Student: The target is the uncharacterized protein MJ0105 from Methanocaldococcus jannaschii: MDTTRPLSWDFQSQLMSNLKILYCLNMLKLSNWYFGGIMKVYGLFGINENAINDFIENHIKTFTIINALNLETVKNLKEGDLVFITSTLREDLRNGTEGILGRVINVSLVPQMINGFEEKEIIAGRVQLEMLGFAKCVKYESIHVEITFRMY

The starting binder is a nanobody: EVQLVESGGGVVQPGGSLRLSCAASGFELFEYRTAWYRQAAGIERELIASIVLETFKKYVDSVKGRFTISRDNSENTMYLQMNSLRAEDTGLYYCARLLNRDREVDYWGQGTLVTVSS

Co-folded model of the target and the binder:
Amino acid sequence: MDTTRPLSWDFQSQLMSNLKILYCLNMLKLSNWYFGGIMKVYGLFGINENAINDFIENHIKTFTIINALNLETVKNLKEGDLVFITSTLREDLRNGTEGILGRVINVSLVPQMINGFEEKEIIAGRVQLEMLGFAKCVKYESIHVEITFRMY
Amino acid sequence: EVQLVESGGGVVQPGGSLRLSCAASGFELFEYRTAWYRQAAGIERELIASIVLETFKKYVDSVKGRFTISRDNSENTMYLQMNSLRAEDTGLYYCARLLNRDREVDYWGQGTLVTVSS
Repeated sequence: MDTTRPLSWDFQSQLMSNLKILYCLNMLKLSNWYFGGIMKVYGLFGINENAINDFIENHIKTFTIINALNLETVKNLKEGDLVFITSTLREDLRNGTEGILGRVINVSLVPQMINGFEEKEIIAGRVQLEMLGFAKCVKYESIHVEITFRMY
Repeated sequence: EVQLVESGGGVVQPGGSLRLSCAASGFELFEYRTAWYRQAAGIERELIASIVLETFKKYVDSVKGRFTISRDNSENTMYLQMNSLRAEDTGLYYCARLLNRDREVDYWGQGTLVTVSS
């Protein structure tokens, strides 16, 4: 009987699909991001417009972060976290400010030397994001942003 | 139901101006890349301007500096301001919603006719 396939392989395939969906839902909470639900995510602000345009065109990009406010956010990021990223400066954020919702693929803090002068070490954040779609800011709190977003 | 409705086309003299409007319903403009295309007689539709968010605009070289694409999210309407119009700008103008990754159009408007008569 062809209908008596081993349950284990069918279960394993369904389990992997369901775990992927459940993981997404746990990270985003279905009611918060589905059909424009409000979500609370980290924010990166004042990002260079050319970098944002490159991200839009390629759907993946590693950003180098040296701004102190953005570095505070980077210190809290881990793989899988969601980030609202925009060229709008933090002080200019308003209800309706547009940006991009990304998912962290990789994040690290690296020392960086200033060549040609005093040998000084500064900390830079490197954040690789995968683009999920476009989003709007609802309001801003510290390193977090409430956004509306619809996944495609 | 997704709809795109163009308006503002007409007859204008060379050097004149027109403002086209594209009212969107069934989706919000900020969610997608959207664009204006035009079609002259005997030519396939060509992309002339596109916009992502409010700030990331692209133009074909033949309209750069003369045409401006924009959006008003509160009215869910996209615009094309056309200045310094030329005879070769004559054609049907369509607004379009694009799939972000492939730049393929998934919905077209009905088109609005622009005639630049000399």

Where do they meet?

Tutor: The site includes a helical stretch of the target, where Ile52 and Ile56 lie among Glu49, Asn53 and Glu57, and strands carrying Glu98, Phe134, Ala135 and Lys136. Target loops add His59, Arg94 and Arg150. Numbering is sequential along each chain, with no antibody scheme. Every structure and binding verdict here is computed from a model, not measured.

Student: What happens on changing the binder's phenylalanine 30 to tryptophan, in CDR1?

Tutor: That brings a large predicted gain, and this design becomes the incumbent, the best so far and the basis for further substitutions. Phe30 rests against the target's Phe134, Ala135 and Lys136. Trp30 keeps Ala135 and Lys136 and reaches Glu98, Thr148 and Phe149. The larger ring probably covers more surface, outweighing a lost backbone hydrogen bond between binder Glu54 and target Glu98.

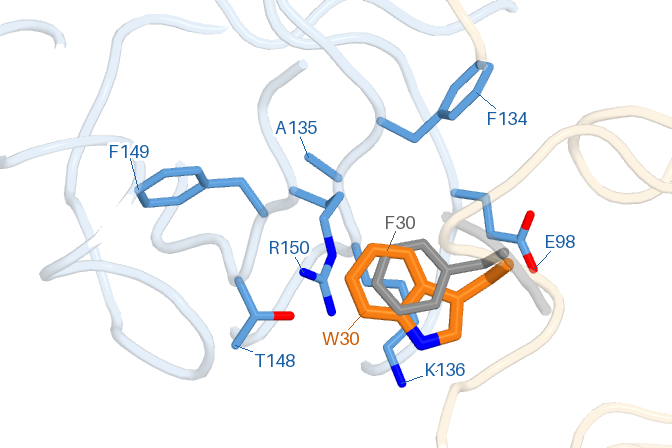
Phenylalanine 30 (gray) to tryptophan (orange), with target residues including Glu98, Lys136 and Phe149 in blue. Each close-up shows one of several predicted models, with close polar atoms joined by dashes; the text goes by what most predictions agree on, which may be fewer bonds.

Student: And glutamate 54 to serine with phenylalanine 56 to isoleucine, in CDR2?

Tutor: The pair ranks slightly worse, so the incumbent stays. Ser54 replaces a like-charge approach to target Glu98 with a hydrogen bond. But where Phe56 lies against the target's Glu49, Ile52, Asn53 and Ile56, isoleucine reaches only Ile52 and Asn53. CDR1 also loses contact with target Tyr152. Either loss might contribute.

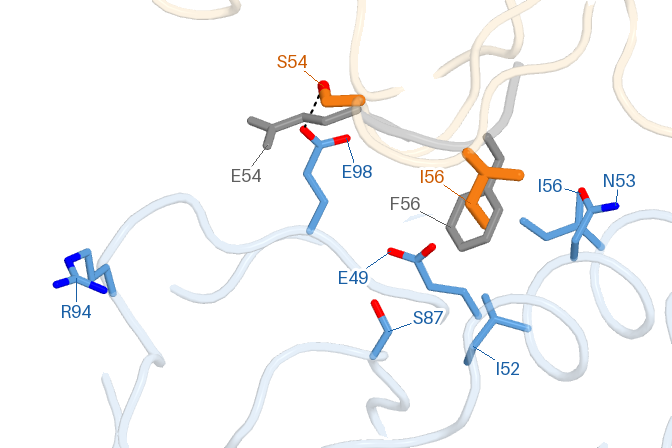
Phenylalanine 56 to isoleucine and glutamate 54 to serine, with target Ile52, Asn53 and Glu98.

Student: Suppose phenylalanine 56 to isoleucine comes with arginine 103 to glycine, in CDR3?

Tutor: This step ranks about level and is not kept. The isoleucine touches target Glu49, Ile52 and Asn53, while target Glu57 loses its salt bridges to binder Arg103 and Arg33. Those bridges may be worth little, as is common when water competes for the charges.

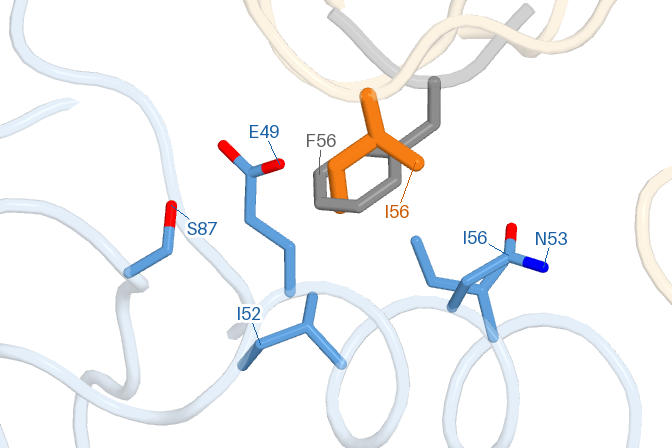
Phenylalanine 56 to isoleucine, with target Glu49, Ile52, Asn53 and Ile56.

Student: What about lysine 58 to histidine, in CDR2, with arginine 103 to valine?

Tutor: Together they are predicted to be tolerated, without displacing the incumbent. Both old side chains form salt bridges with target Glu57, whereas His58 only grazes target Asn53 and Val103 finds no lasting partner. New hydrogen bonds from binder Tyr32 and Asn100 to target Tyr152 may compensate.

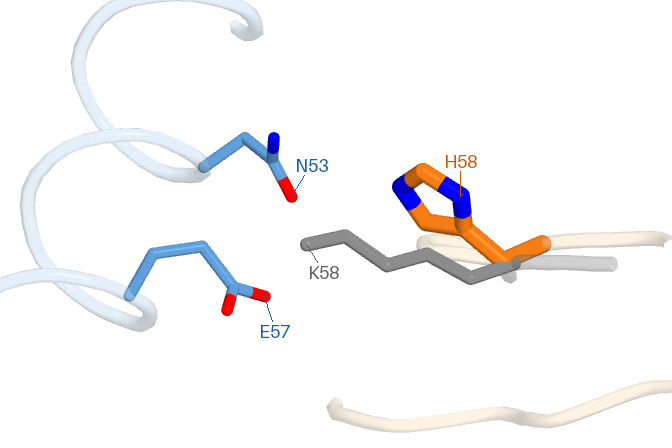
Lysine 58 to histidine, with target Asn53 and Glu57.

Student: How does glutamate 54 to serine fare alone?

Tutor: It gives no clear predicted gain or loss, so Glu54 stays. Serine again hydrogen-bonds to target Glu98, but binder Trp30 loses that residue and CDR1 loses target Tyr152. Any relief of repulsion seems small or offset.

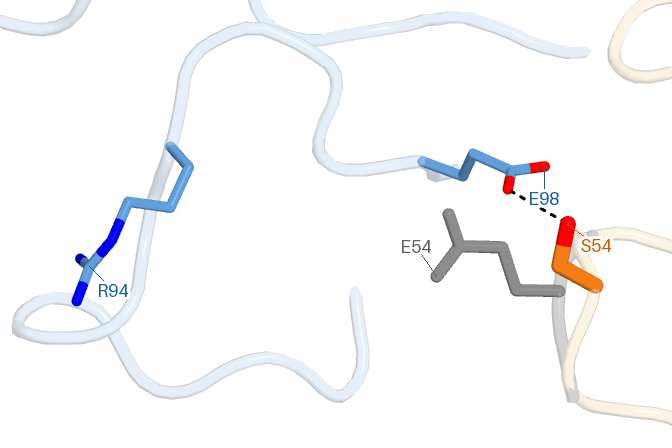
Glutamate 54 to serine, with target Arg94 and Glu98.

Student: And reversing a charge, lysine 58 to aspartate?

Tutor: The ranking hardly moves, and the incumbent holds. A salt bridge with target Glu57 gives way to neighbouring negative charges, normally unfavorable. However, binder Glu54 gains a salt bridge with target Arg94, which may balance the cost.

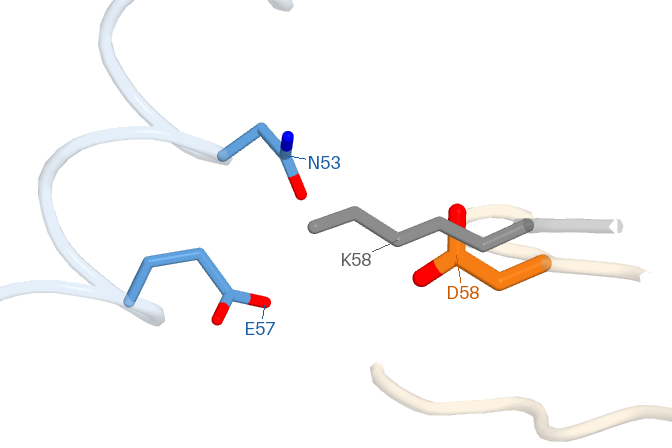
Lysine 58 to aspartate, with target Asn53 and Glu57.

Student: What does phenylalanine 56 to leucine do?

Tutor: It is predicted to be tolerated, with no advantage to carry forward. Leucine retains the target's Glu49, Ile52 and Asn53 and gives up its Ile56. An aromatic ring therefore appears unnecessary against this helix.

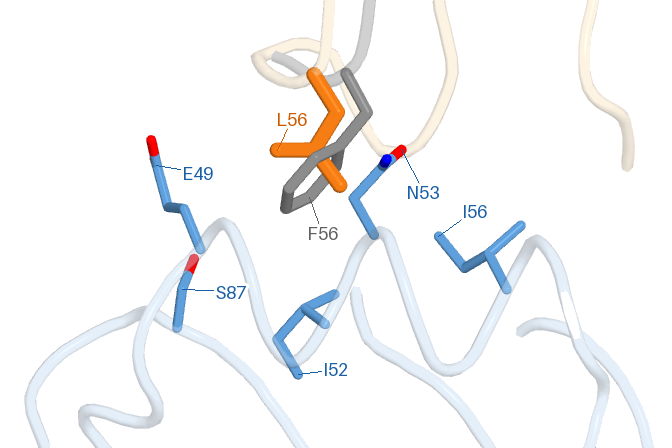
Phenylalanine 56 to leucine, with target Glu49, Ile52, Asn53 and Ile56.

Student: How about tryptophan 30 to methionine with phenylalanine 56 to asparagine?

Tutor: That is a far poorer predicted binder, and it is dropped. The model cannot place it reliably, so there are no new contacts to interpret. Plausibly, flexible methionine cannot replace a broad ring on the strands, or polar asparagine suits the helix's isoleucines poorly. This step cannot separate the two.

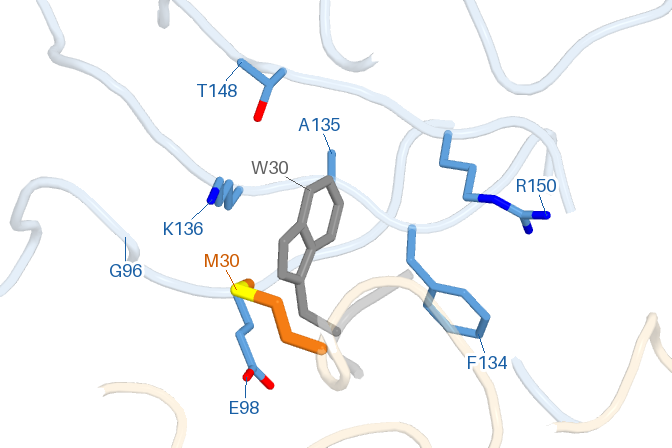
Tryptophan 30 to methionine, with target Glu98, Phe134 and Lys136.

Student: And arginine 103 to glycine by itself?

Tutor: It ranks about the same, leaving the incumbent in place. Gly103 has no persistent target contact, and the salt bridges from binder Arg103 and Arg33 to target Glu57 vanish again. This strengthens the inference that pairing with Glu57 adds little.

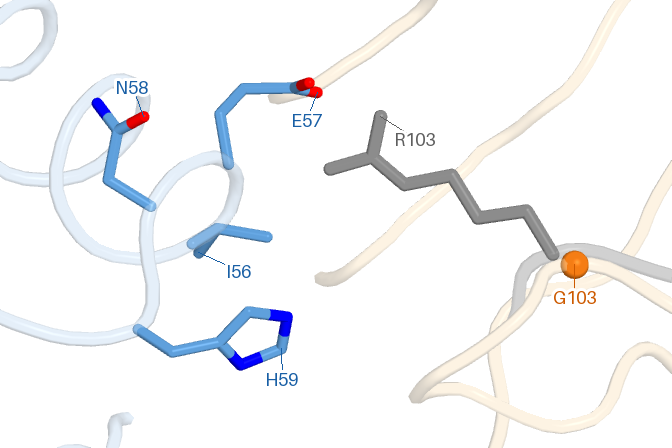
Arginine 103 to glycine, with target Glu57, Asn58 and His59.

Student: What of tryptophan 30 to lysine with phenylalanine 56 to lysine?

Tutor: The combination is predicted to be severely damaging and is discarded. No trustworthy binding arrangement emerges. Although the old rings touch target Glu98 and Glu49, nearby acids apparently do not make lysines adequate replacements. Lost nonpolar surface and the cost of burying charge are possible reasons, but neither position can be blamed alone.

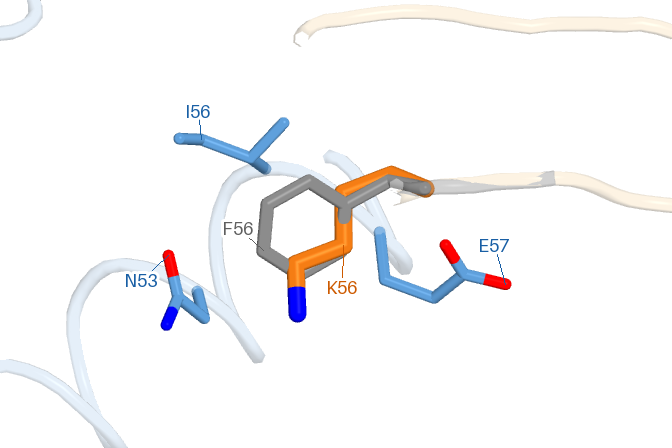
Phenylalanine 56 to lysine, with the old binder laid onto the new pose, near target Asn53, Ile56 and Glu57.

Student: Suppose phenylalanine 56 to isoleucine accompanies arginine 101 to glycine, in CDR3?

Tutor: There is a slight predicted gain, and both enter the incumbent. The isoleucine keeps target Glu49, Ile52 and Asn53. Arg101 only brushes target His59 and Tyr152, and Gly101 lightly meets target Ile56, Glu57 and His59. Elsewhere, binder Trp30 gains target Phe134, and binder Arg33 trades target Glu57 for a hydrogen bond to Asn53. Shedding a bulky, little-used arginine may help the loop settle, though neither substitution appears alone.

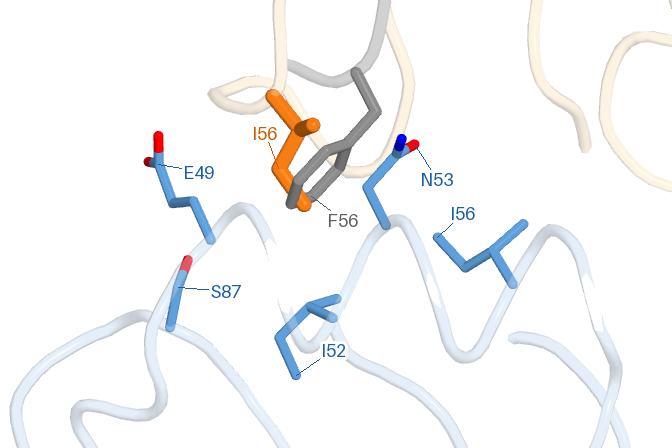
Phenylalanine 56 to isoleucine, with target Glu49, Ile52, Asn53 and Ser87.

Student: What follows from glutamate 54 to serine with aspartate 102 to glycine, in CDR3?

Tutor: Predicted binding is essentially unchanged, so neither is adopted here. Ser54 hydrogen-bonds to target Glu98, and Gly102 removes a negative charge near target Glu57 without making a steady contact. Easing these apparent repulsions seems to buy little.

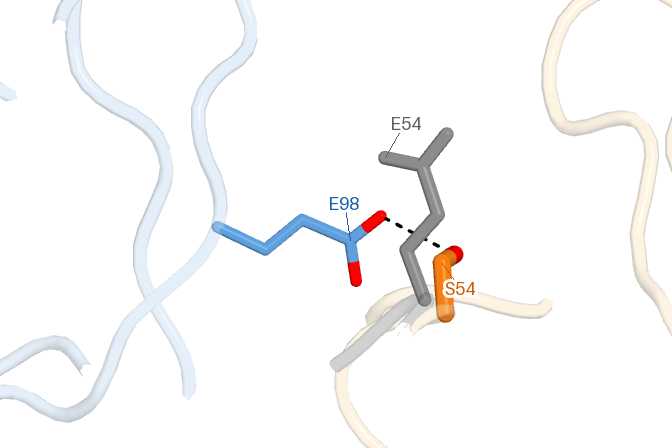
Glutamate 54 to serine, with target Glu98.

Student: And tyrosine 32 to asparagine in CDR1, with asparagine 100 to leucine and aspartate 102 to glycine in CDR3?

Tutor: This ranks better, and all three join the incumbent. Asn100 only skims target His59, whereas Leu100 nestles against the target's Ile56, His59 and Phe134. Asn32 gives up tyrosine's hydrogen bond and packing with target Arg150, just grazing Phe134, and Gly102 again has no steady partner. Leucine filling a largely nonpolar patch is the likeliest explanation, but no variant isolates it.

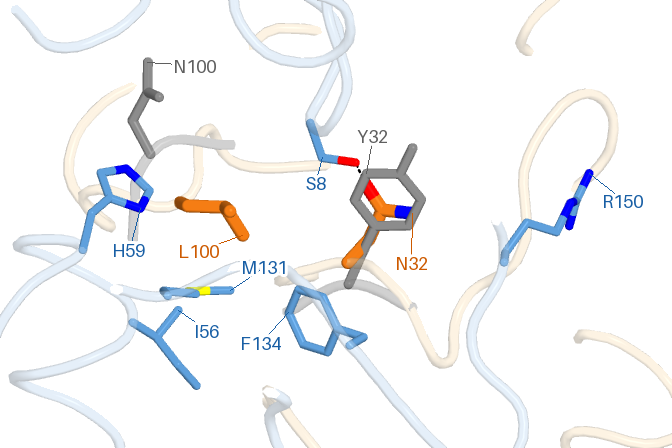
Asparagine 100 to leucine and tyrosine 32 to asparagine, with target Ile56, His59, Phe134 and Arg150.

Student: What about asparagine 32 to glutamine?

Tutor: It ranks alongside the incumbent, so Asn32 remains. The longer amide lies against target Tyr152 and hydrogen-bonds to it, but binder Leu100 loses target Ile56, and binder Thr55 loses its hydrogen bond to target Ser87. The exchanges may cancel.

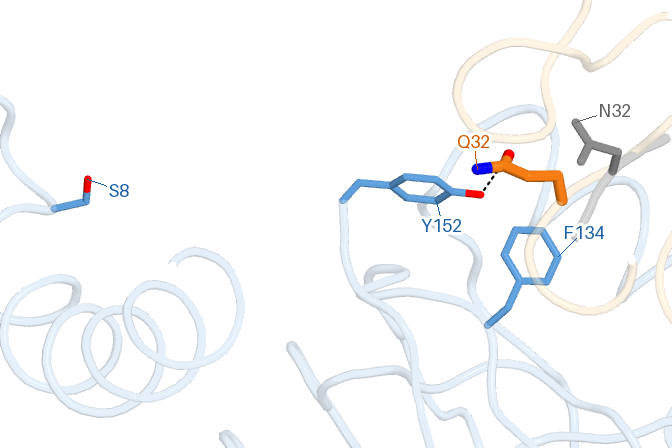
Asparagine 32 to glutamine, with target Ser8, Phe134 and Tyr152.

Student: Which design is best overall?

Tutor: The one carrying Trp30, Asn32, Ile56, Leu100, Gly101 and Gly102. It ranks far better than the start, with moderate confidence in its modelled interface: EVQLVESGGGVVQPGGSLRLSCAASGFELWENRTAWYRQAAGIERELIASIVLETIKKYVDSVKGRFTISRDNSENTMYLQMNSLRAEDTGLYYCARLLLGGREVDYWGQGTLVTVSS

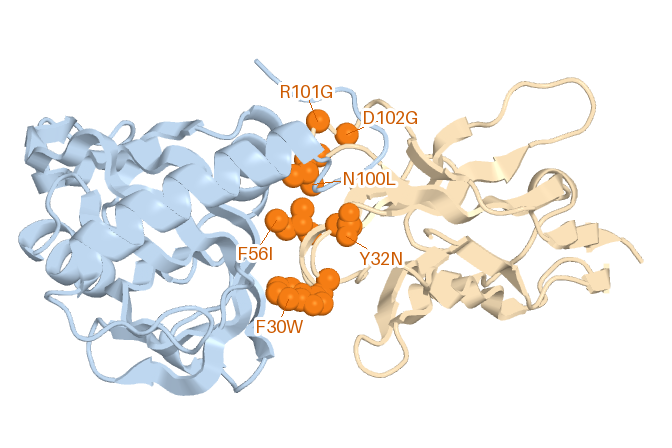
The whole final complex, with the target pale blue, the binder pale orange and side chains that differ from the start as orange spheres.

Student: So what does this target want from a binder?

Tutor: The predictions favor nonpolar coverage around the target's Phe134 and Ile56. The firmest evidence is for tryptophan at binder position 30, against target Phe134, Ala135 and Lys136. Binder Val52 and Leu53 also cover this region, though they are never varied. Position 56 accepts phenylalanine, leucine or isoleucine against the helix. Leucine at 100 and glycines at 101 and 102 are favored, but only as parts of combined substitutions.

Adjusting charges at binder positions 54, 58 and 103, or adding a hydrogen bond at 32, offers little predicted benefit. What the predictions most clearly disfavor is replacing the large hydrophobic residues at 30 and 56 together with slimmer, polar or charged side chains.